Designing a minibinder against a Roseofilum Bro-N domain-containing protein

The target, a Bro-N domain-containing protein from Roseofilum, had this sequence: MGTPEAPEWVAADIVAVLYPTYAKTSRAKVWANVRSEWKGMHKVHTHGTTQMIVTLFEPGLYHLITRSKSPLAIPFQKWVFEEVLPSIRKSGSYSGNCLWGRRTLSLLLIKLIKILY

The starting design was a 70-residue minibinder: SERERKKRQARKAIETAEEIIAVLPTAGARRAHREYLNMLEELFRQGKYDEVLAGMKLFAAATSVVVAHQ

Computed backbone of the complex, before any changes:
Amino acid sequence: MGTPEAPEWVAADIVAVLYPTYAKTSRAKVWANVRSEWKGMHKVHTHGTTQMIVTLFEPGLYHLITRSKSPLAIPFQKWVFEEVLPSIRKSGSYSGNCLWGRRTLSLLLIKLIKILY
Amino acid sequence: SERERKKRQARKAIETAEEIIAVLPTAGARRAHREYLNMLEELFRQGKYDEVLAGMKLFAAATSVVVAHQ
């Protein structure tokens, strides 16, 4: 969701994964704490009604993942804190940028999204 | 049945996630996605297909971050 330059993710989907035991109202409080400049809002028309869907921009996604205590978030947290950020501090970039892999990766990601949605 | 359909959907999602891991650009990205996928595969063995499909949405979100880092 969103554009390649400004990707967006449905906040409810991410929070449901990270906070599976929370009631729906408690889950809404989780993404409500994300800074407003890191969220988007979209109107969706279904069954003759308008529903507002909250999305996360890239910083909002990182914020939710990094502050979560869910075991499911831990592999990505460790990756970011133990590898990505230290690499940027030490050398100015996170190495491993390969354009060949990115095209294939994008196509596979689209395939996965189609399976899920 | 719906359960059988979700099992097939979850299996296809796992197979696609394996393909994604194989082409992730760094060892750290591959390890993080692999460790996460291992947890989803355990849920699949337990027959918890809804949980696998939900968890795969976060997998895809993490992959999207790698793609957007262009």

The binder met the target with three helices. Helix 1 lay along the target's L105, L108 and L112, helix 2 crossed L72, P75, F76 and W79, and helix 3 reached W9, L61, Y62 and I65. Every structure, and every gain, loss or tie described here, was computed rather than measured. Each candidate was made from the best design so far, called the parent sequence, and compared with it. Mutations always refer to binder residues.

1. With Y36->H and A62->F, the predicted grip on the target tightened greatly. On helix 2, histidine kept the tyrosine's contacts with the target's L72 and F76. On helix 3, alanine had reached only F76, whereas phenylalanine also met L61, Y62 and I65. The ring plausibly filled a hydrophobic hollow, though neither mutation was tested alone. Both were carried forward in the new parent sequence.

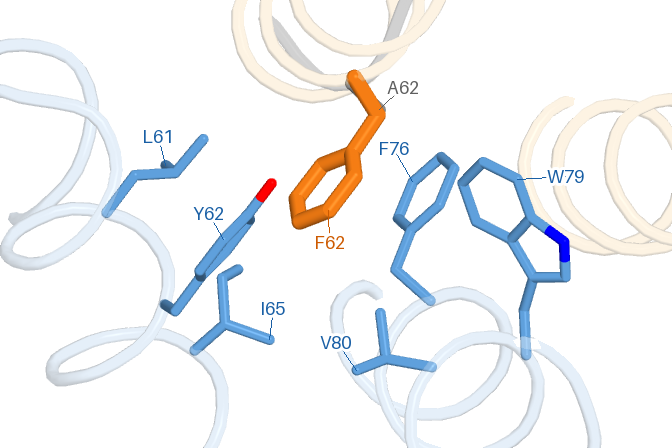
A62->F beside the target's L61, Y62, I65 and F76, with the old side chain gray, the new one orange and target residues blue. Dashes in these pictures mark polar contacts in a single prediction; the discussion ignores those that don't recur across predictions.

2. The E35->P candidate's modelled affinity was far lower than the parent's. Proline still touched the target's P75, but the binder's A32, H33 and H36 all lost F76. Proline lacks the amide hydrogen that helical hydrogen bonding needs, so it probably distorted helix 2.

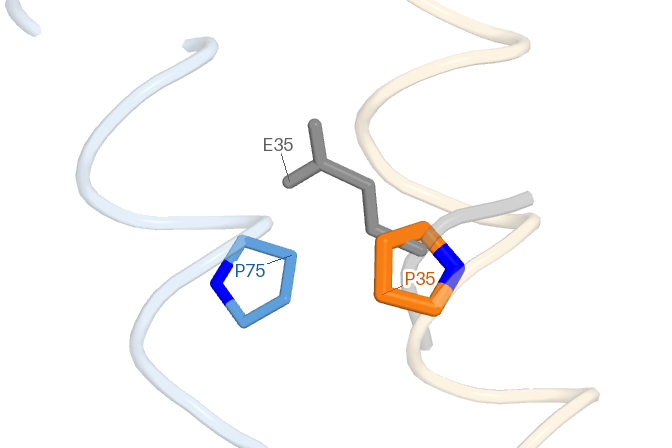
E35->P beside the target's P75.

3. V65->I retained about the parent's predicted affinity. Isoleucine kept valine's contacts with the target's W9 and Y62 and added L61. This helix 3 site apparently had room for another carbon but gained little from it, and the parent stayed.

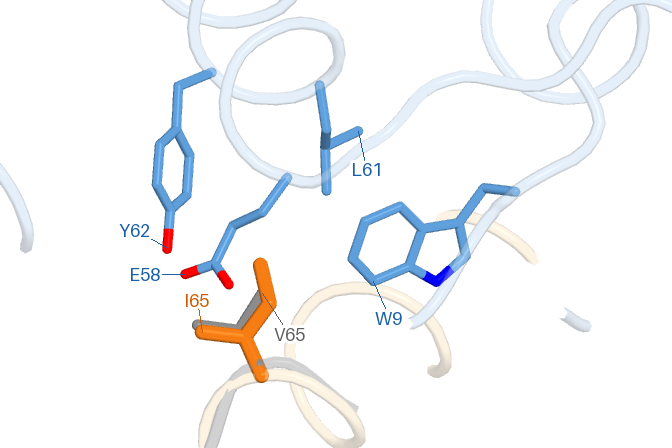
V65->I with the target's W9, L61 and Y62.

4. For A61->W, much weaker binding was computed. Alanine had rested against the target's W9, and tryptophan also reached E58, L61 and Y62. However, the binder's K57 lost its salt bridge to D13, and its L58 left V17. The bulky ring may have levered helix 3 out of place.

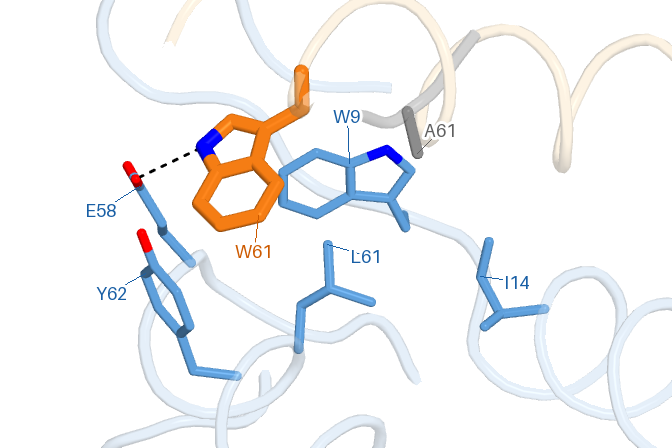
A61->W among the target's W9, E58, L61 and Y62.

5. E19->K neither tightened nor loosened the predicted grip appreciably. On helix 1, lysine still lay against the target's L108, but a salt bridge with K111 gave way to neighboring positive charges. That bridge seemingly contributed little, as is common where water screens charges.

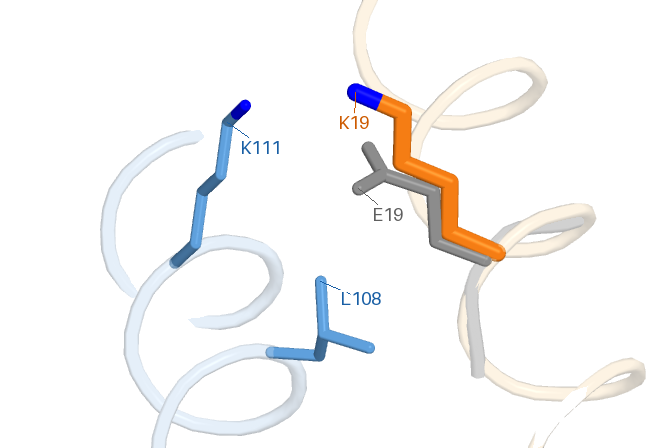
E19->K near the target's L108 and K111.

6. The expected affinity of A68->G fell far below the parent's. Alanine, late in helix 3, had touched the target's P7, while glycine made no lasting contact. The binder's F62 also lost L61, and its V65 lost W9. Removing the methyl group probably cost both packing and helix stability.

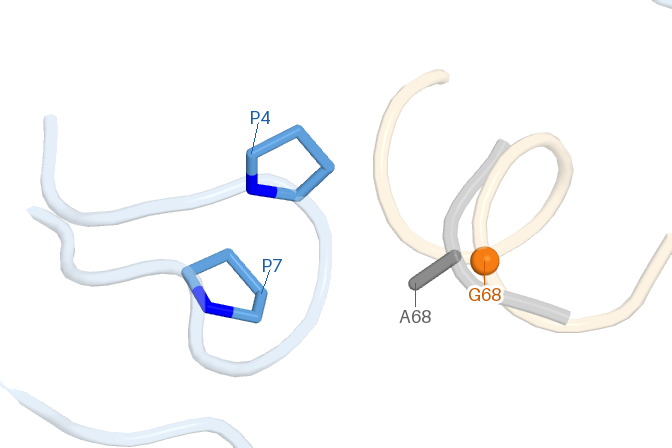
A68->G near the target's P4 and P7.

7. M39->L preserved roughly the parent's computed affinity. Methionine on helix 2 had spanned the target's P71, L72 and P75. The shorter leucine held only L72, but the binder's H36 picked up P75, perhaps compensating. The mutation was not kept.

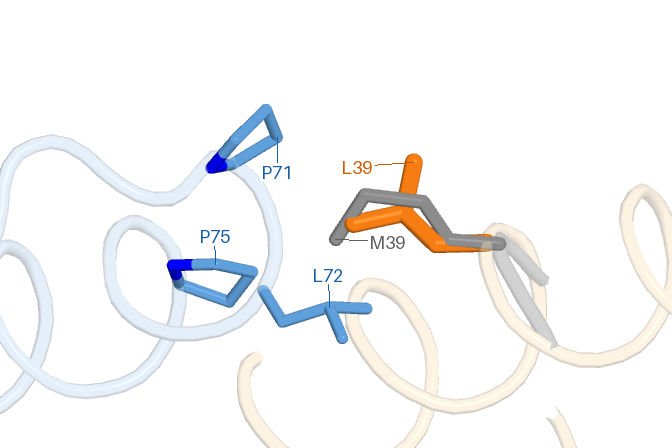
M39->L with the target's P71, L72 and P75.

8. G28->H was predicted to bind much more weakly. Glycine, early in helix 2, had only grazed the target. Histidine pressed against W79, E82 and E83 and hydrogen-bonded to E83, but the binder's R31 lost its salt bridge to E83, T26 its packing against Y94, and A32 its contact with F76. The new side chain seemed to displace its neighbors.

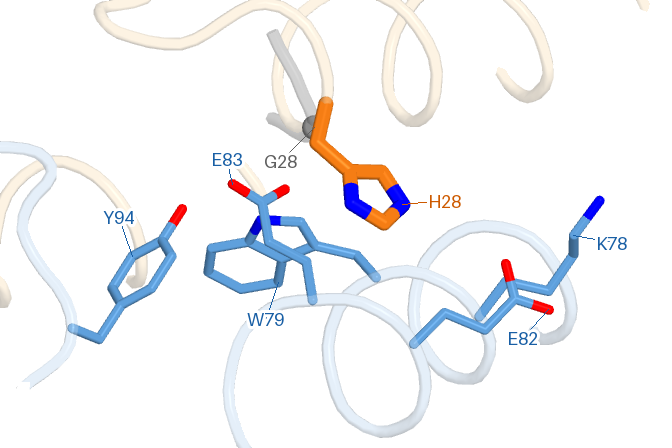
G28->H beside the target's W79, E82 and E83.

9. Together, A29->M and L58->W loosened the modelled grip sharply. Methionine added the target's Y94 to alanine's contact with W79. On helix 3, tryptophan kept leucine's hydrophobic partners, added L18 and hydrogen-bonded to the L72 backbone. Yet the binder's A32, H33 and H36 lost F76, suggesting that one or both larger residues crowded helix 2 aside.

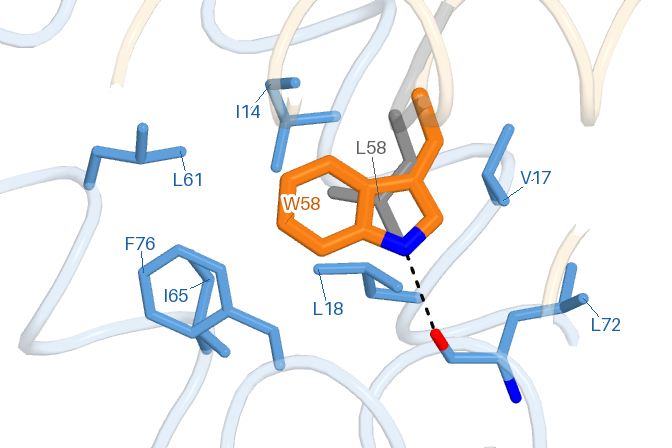
L58->W among the target's V17, L18, I65, L72 and F76.

10. With E19->D, predicted affinity was about the same as the parent's. The shorter aspartate kept the target's L108 but formed no salt bridge with K111, further evidence that this pairing was dispensable.

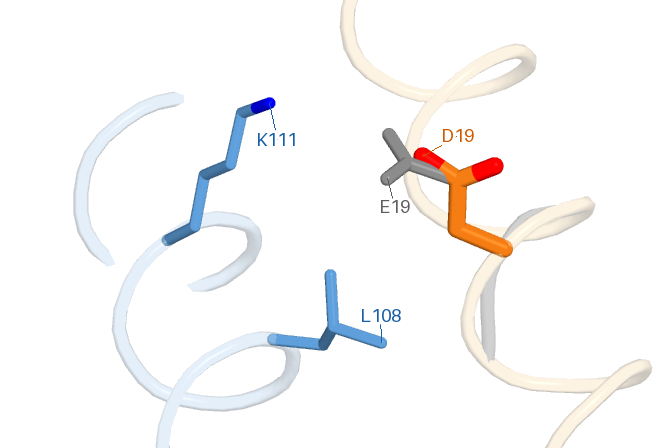
E19->D near the target's L108 and K111.

11. Q9->R left the computed affinity essentially intact. Glutamine on helix 1 had hydrogen-bonded to the backbone of the target's I115, and arginine reached that of L116 too. Such bonds at an interface edge compete with water, which may explain the lack of benefit. The parent stayed.

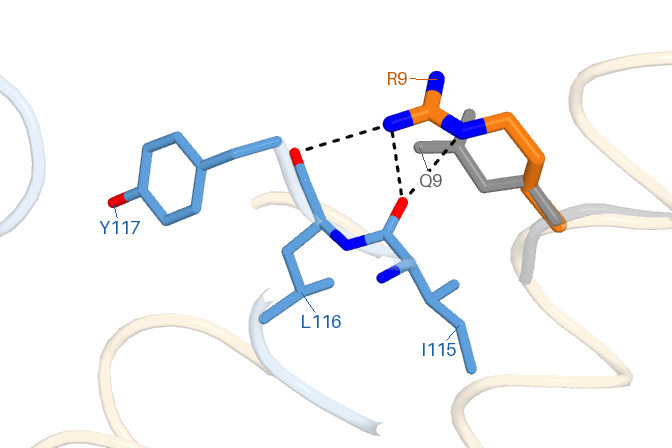
Q9->R beside the target's I115 and L116.

12. Weaker binding was computed for F59->M with A68->G. On helix 3, phenylalanine had leaned on the target's L112, whereas methionine merely brushed F76. Glycine again gave up P7. Since A68->G alone had fared even worse, the decline could not be assigned to methionine.

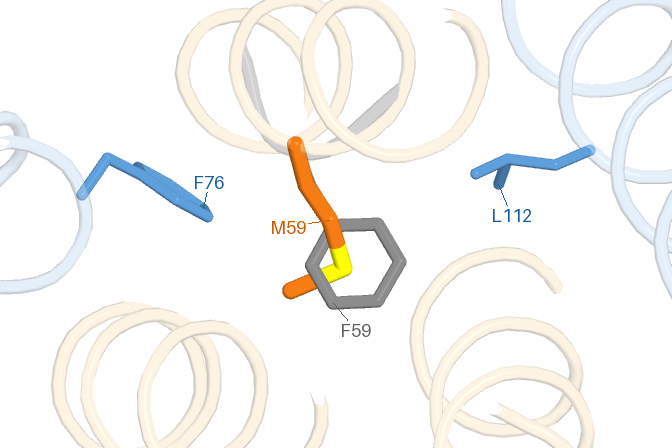
F59->M with the target's F76 and L112.

13. Under E35->L and A61->V, the predicted grip slackened greatly. Leucine kept the target's P75 and added K78, while valine traded W9 for I14 and L61. The binder's A32 and H33 lost F76, and its H36 lost L72. Crowding at position 61 would fit the tryptophan result, but either mutation could have been responsible.

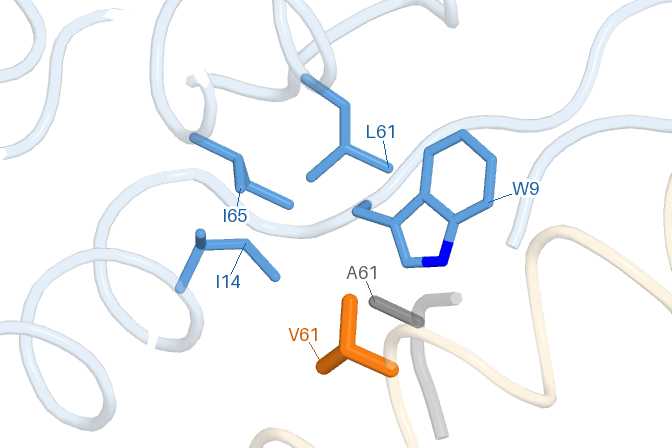
A61->V among the target's W9, I14 and L61.

14. The candidate carrying T26->K and K57->Q had far lower modelled affinity than the parent. In the loop before helix 2, lysine exchanged threonine's hydrogen bond to the target's Y94 for one to the S95 backbone. On helix 3, glutamine lost the D13 salt bridge and the contact with Y117. Helix 2 also slipped off F76, and the mutations' shares could not be separated.

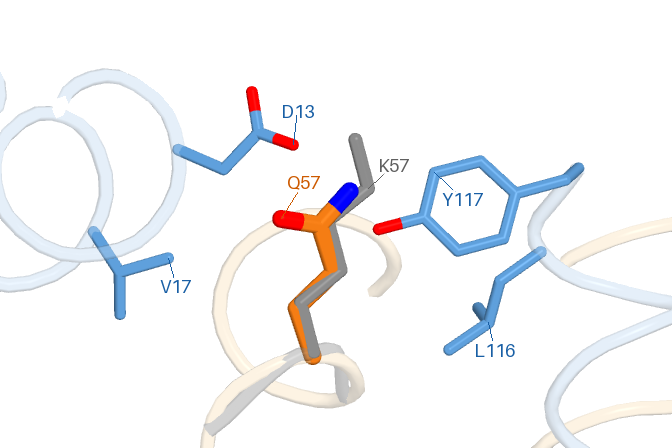
K57->Q near the target's D13, L116 and Y117.

15. E19->N with K57->R held predicted affinity near the parent's. Asparagine kept the target's L108 without the K111 bridge. Arginine made no salt bridge to D13, but stayed against D13 and Y117 and hydrogen-bonded to Y117 and the L116 backbone. Those bonds may have substituted for the bridge. Neither mutation was kept.

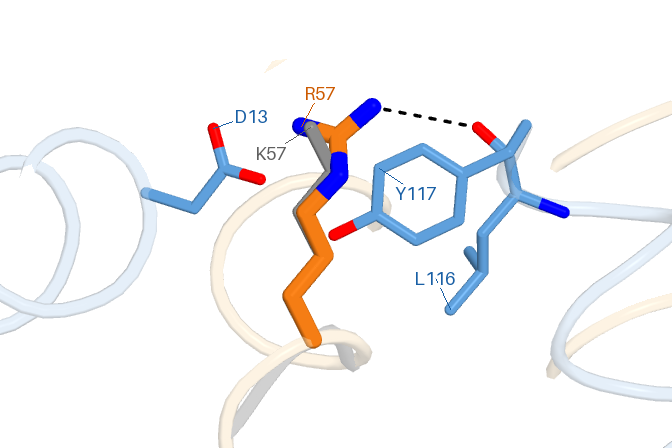
K57->R with the target's D13, L116 and Y117.

16. For S64->Q, tighter binding was computed. Serine on helix 3 had scarcely reached the target's P7, W9 and L109. Glutamine settled against them and hydrogen-bonded to W9, its length apparently closing a gap while its amide found a partner. This candidate became the parent sequence.

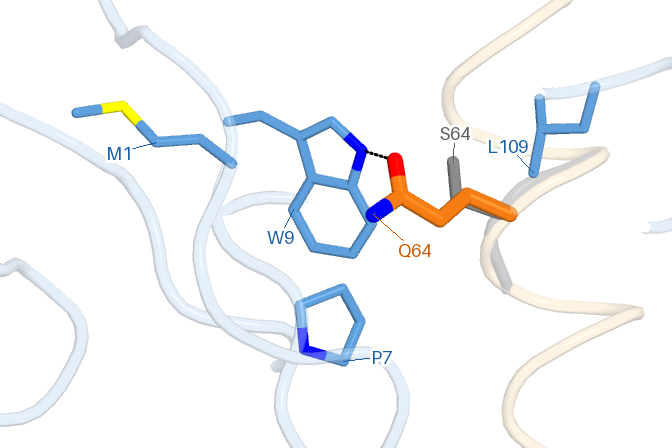
S64->Q among the target's P7, W9 and L109.

17. M56->N barely altered the predicted grip. On helix 3, asparagine kept methionine's contact with the target's L116 but lost L112. The binder's K57 gained L116 and its L58 gained L18, possibly offsetting the loss. The parent was retained.

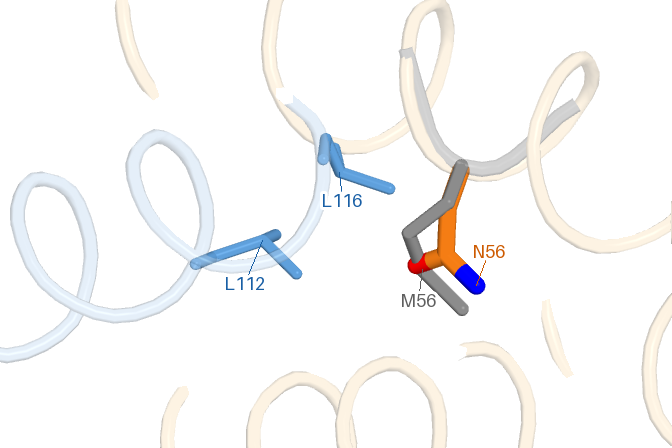
M56->N beside the target's L112 and L116.

The best design overall was candidate 16, carrying Y36->H, A62->F and S64->Q. It had a confidently modelled interface and was predicted to bind far better than the start.

Its sequence was: SERERKKRQARKAIETAEEIIAVLPTAGARRAHREHLNMLEELFRQGKYDEVLAGMKLFAAFTQVVVAHQ

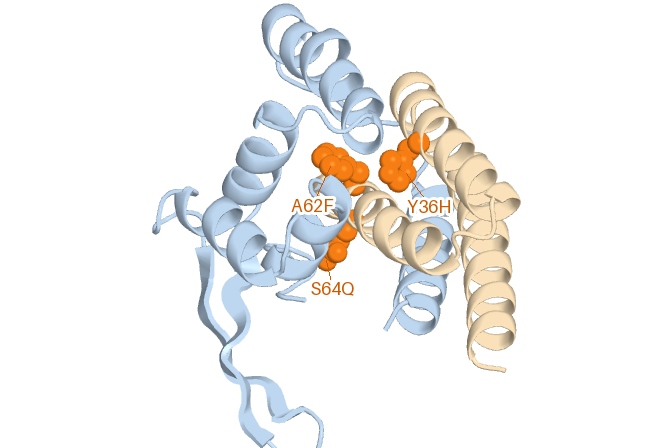
The final complex, with the target pale blue, the binder pale orange and side chains that differ from the start as orange spheres.

For this target, the predictions favored a hydrophobic helix 3 with side chains sized to the available space. The best design placed an aromatic ring at binder position 62, against the target's L61, Y62, I65 and F76, and a long polar residue at 64, hydrogen-bonded to W9. Alanine was preferred at 61 and 68, and glycine at 28. Position 57 was compatible with lysine or arginine near the target's D13 and Y117. Binder positions 9, 19, 39, 56 and 65 tolerated the substitutions tried.

The predictions also favored keeping the binder's A32, H33 and H36 seated on the target's F76, since losses there accompanied most of the large declines. They argued against proline at 35, glycine at 68 and bulky residues at 28 or 61, and less certainly against enlarging 29 and 58 together. Added contacts tended not to pay when neighboring residues lost theirs.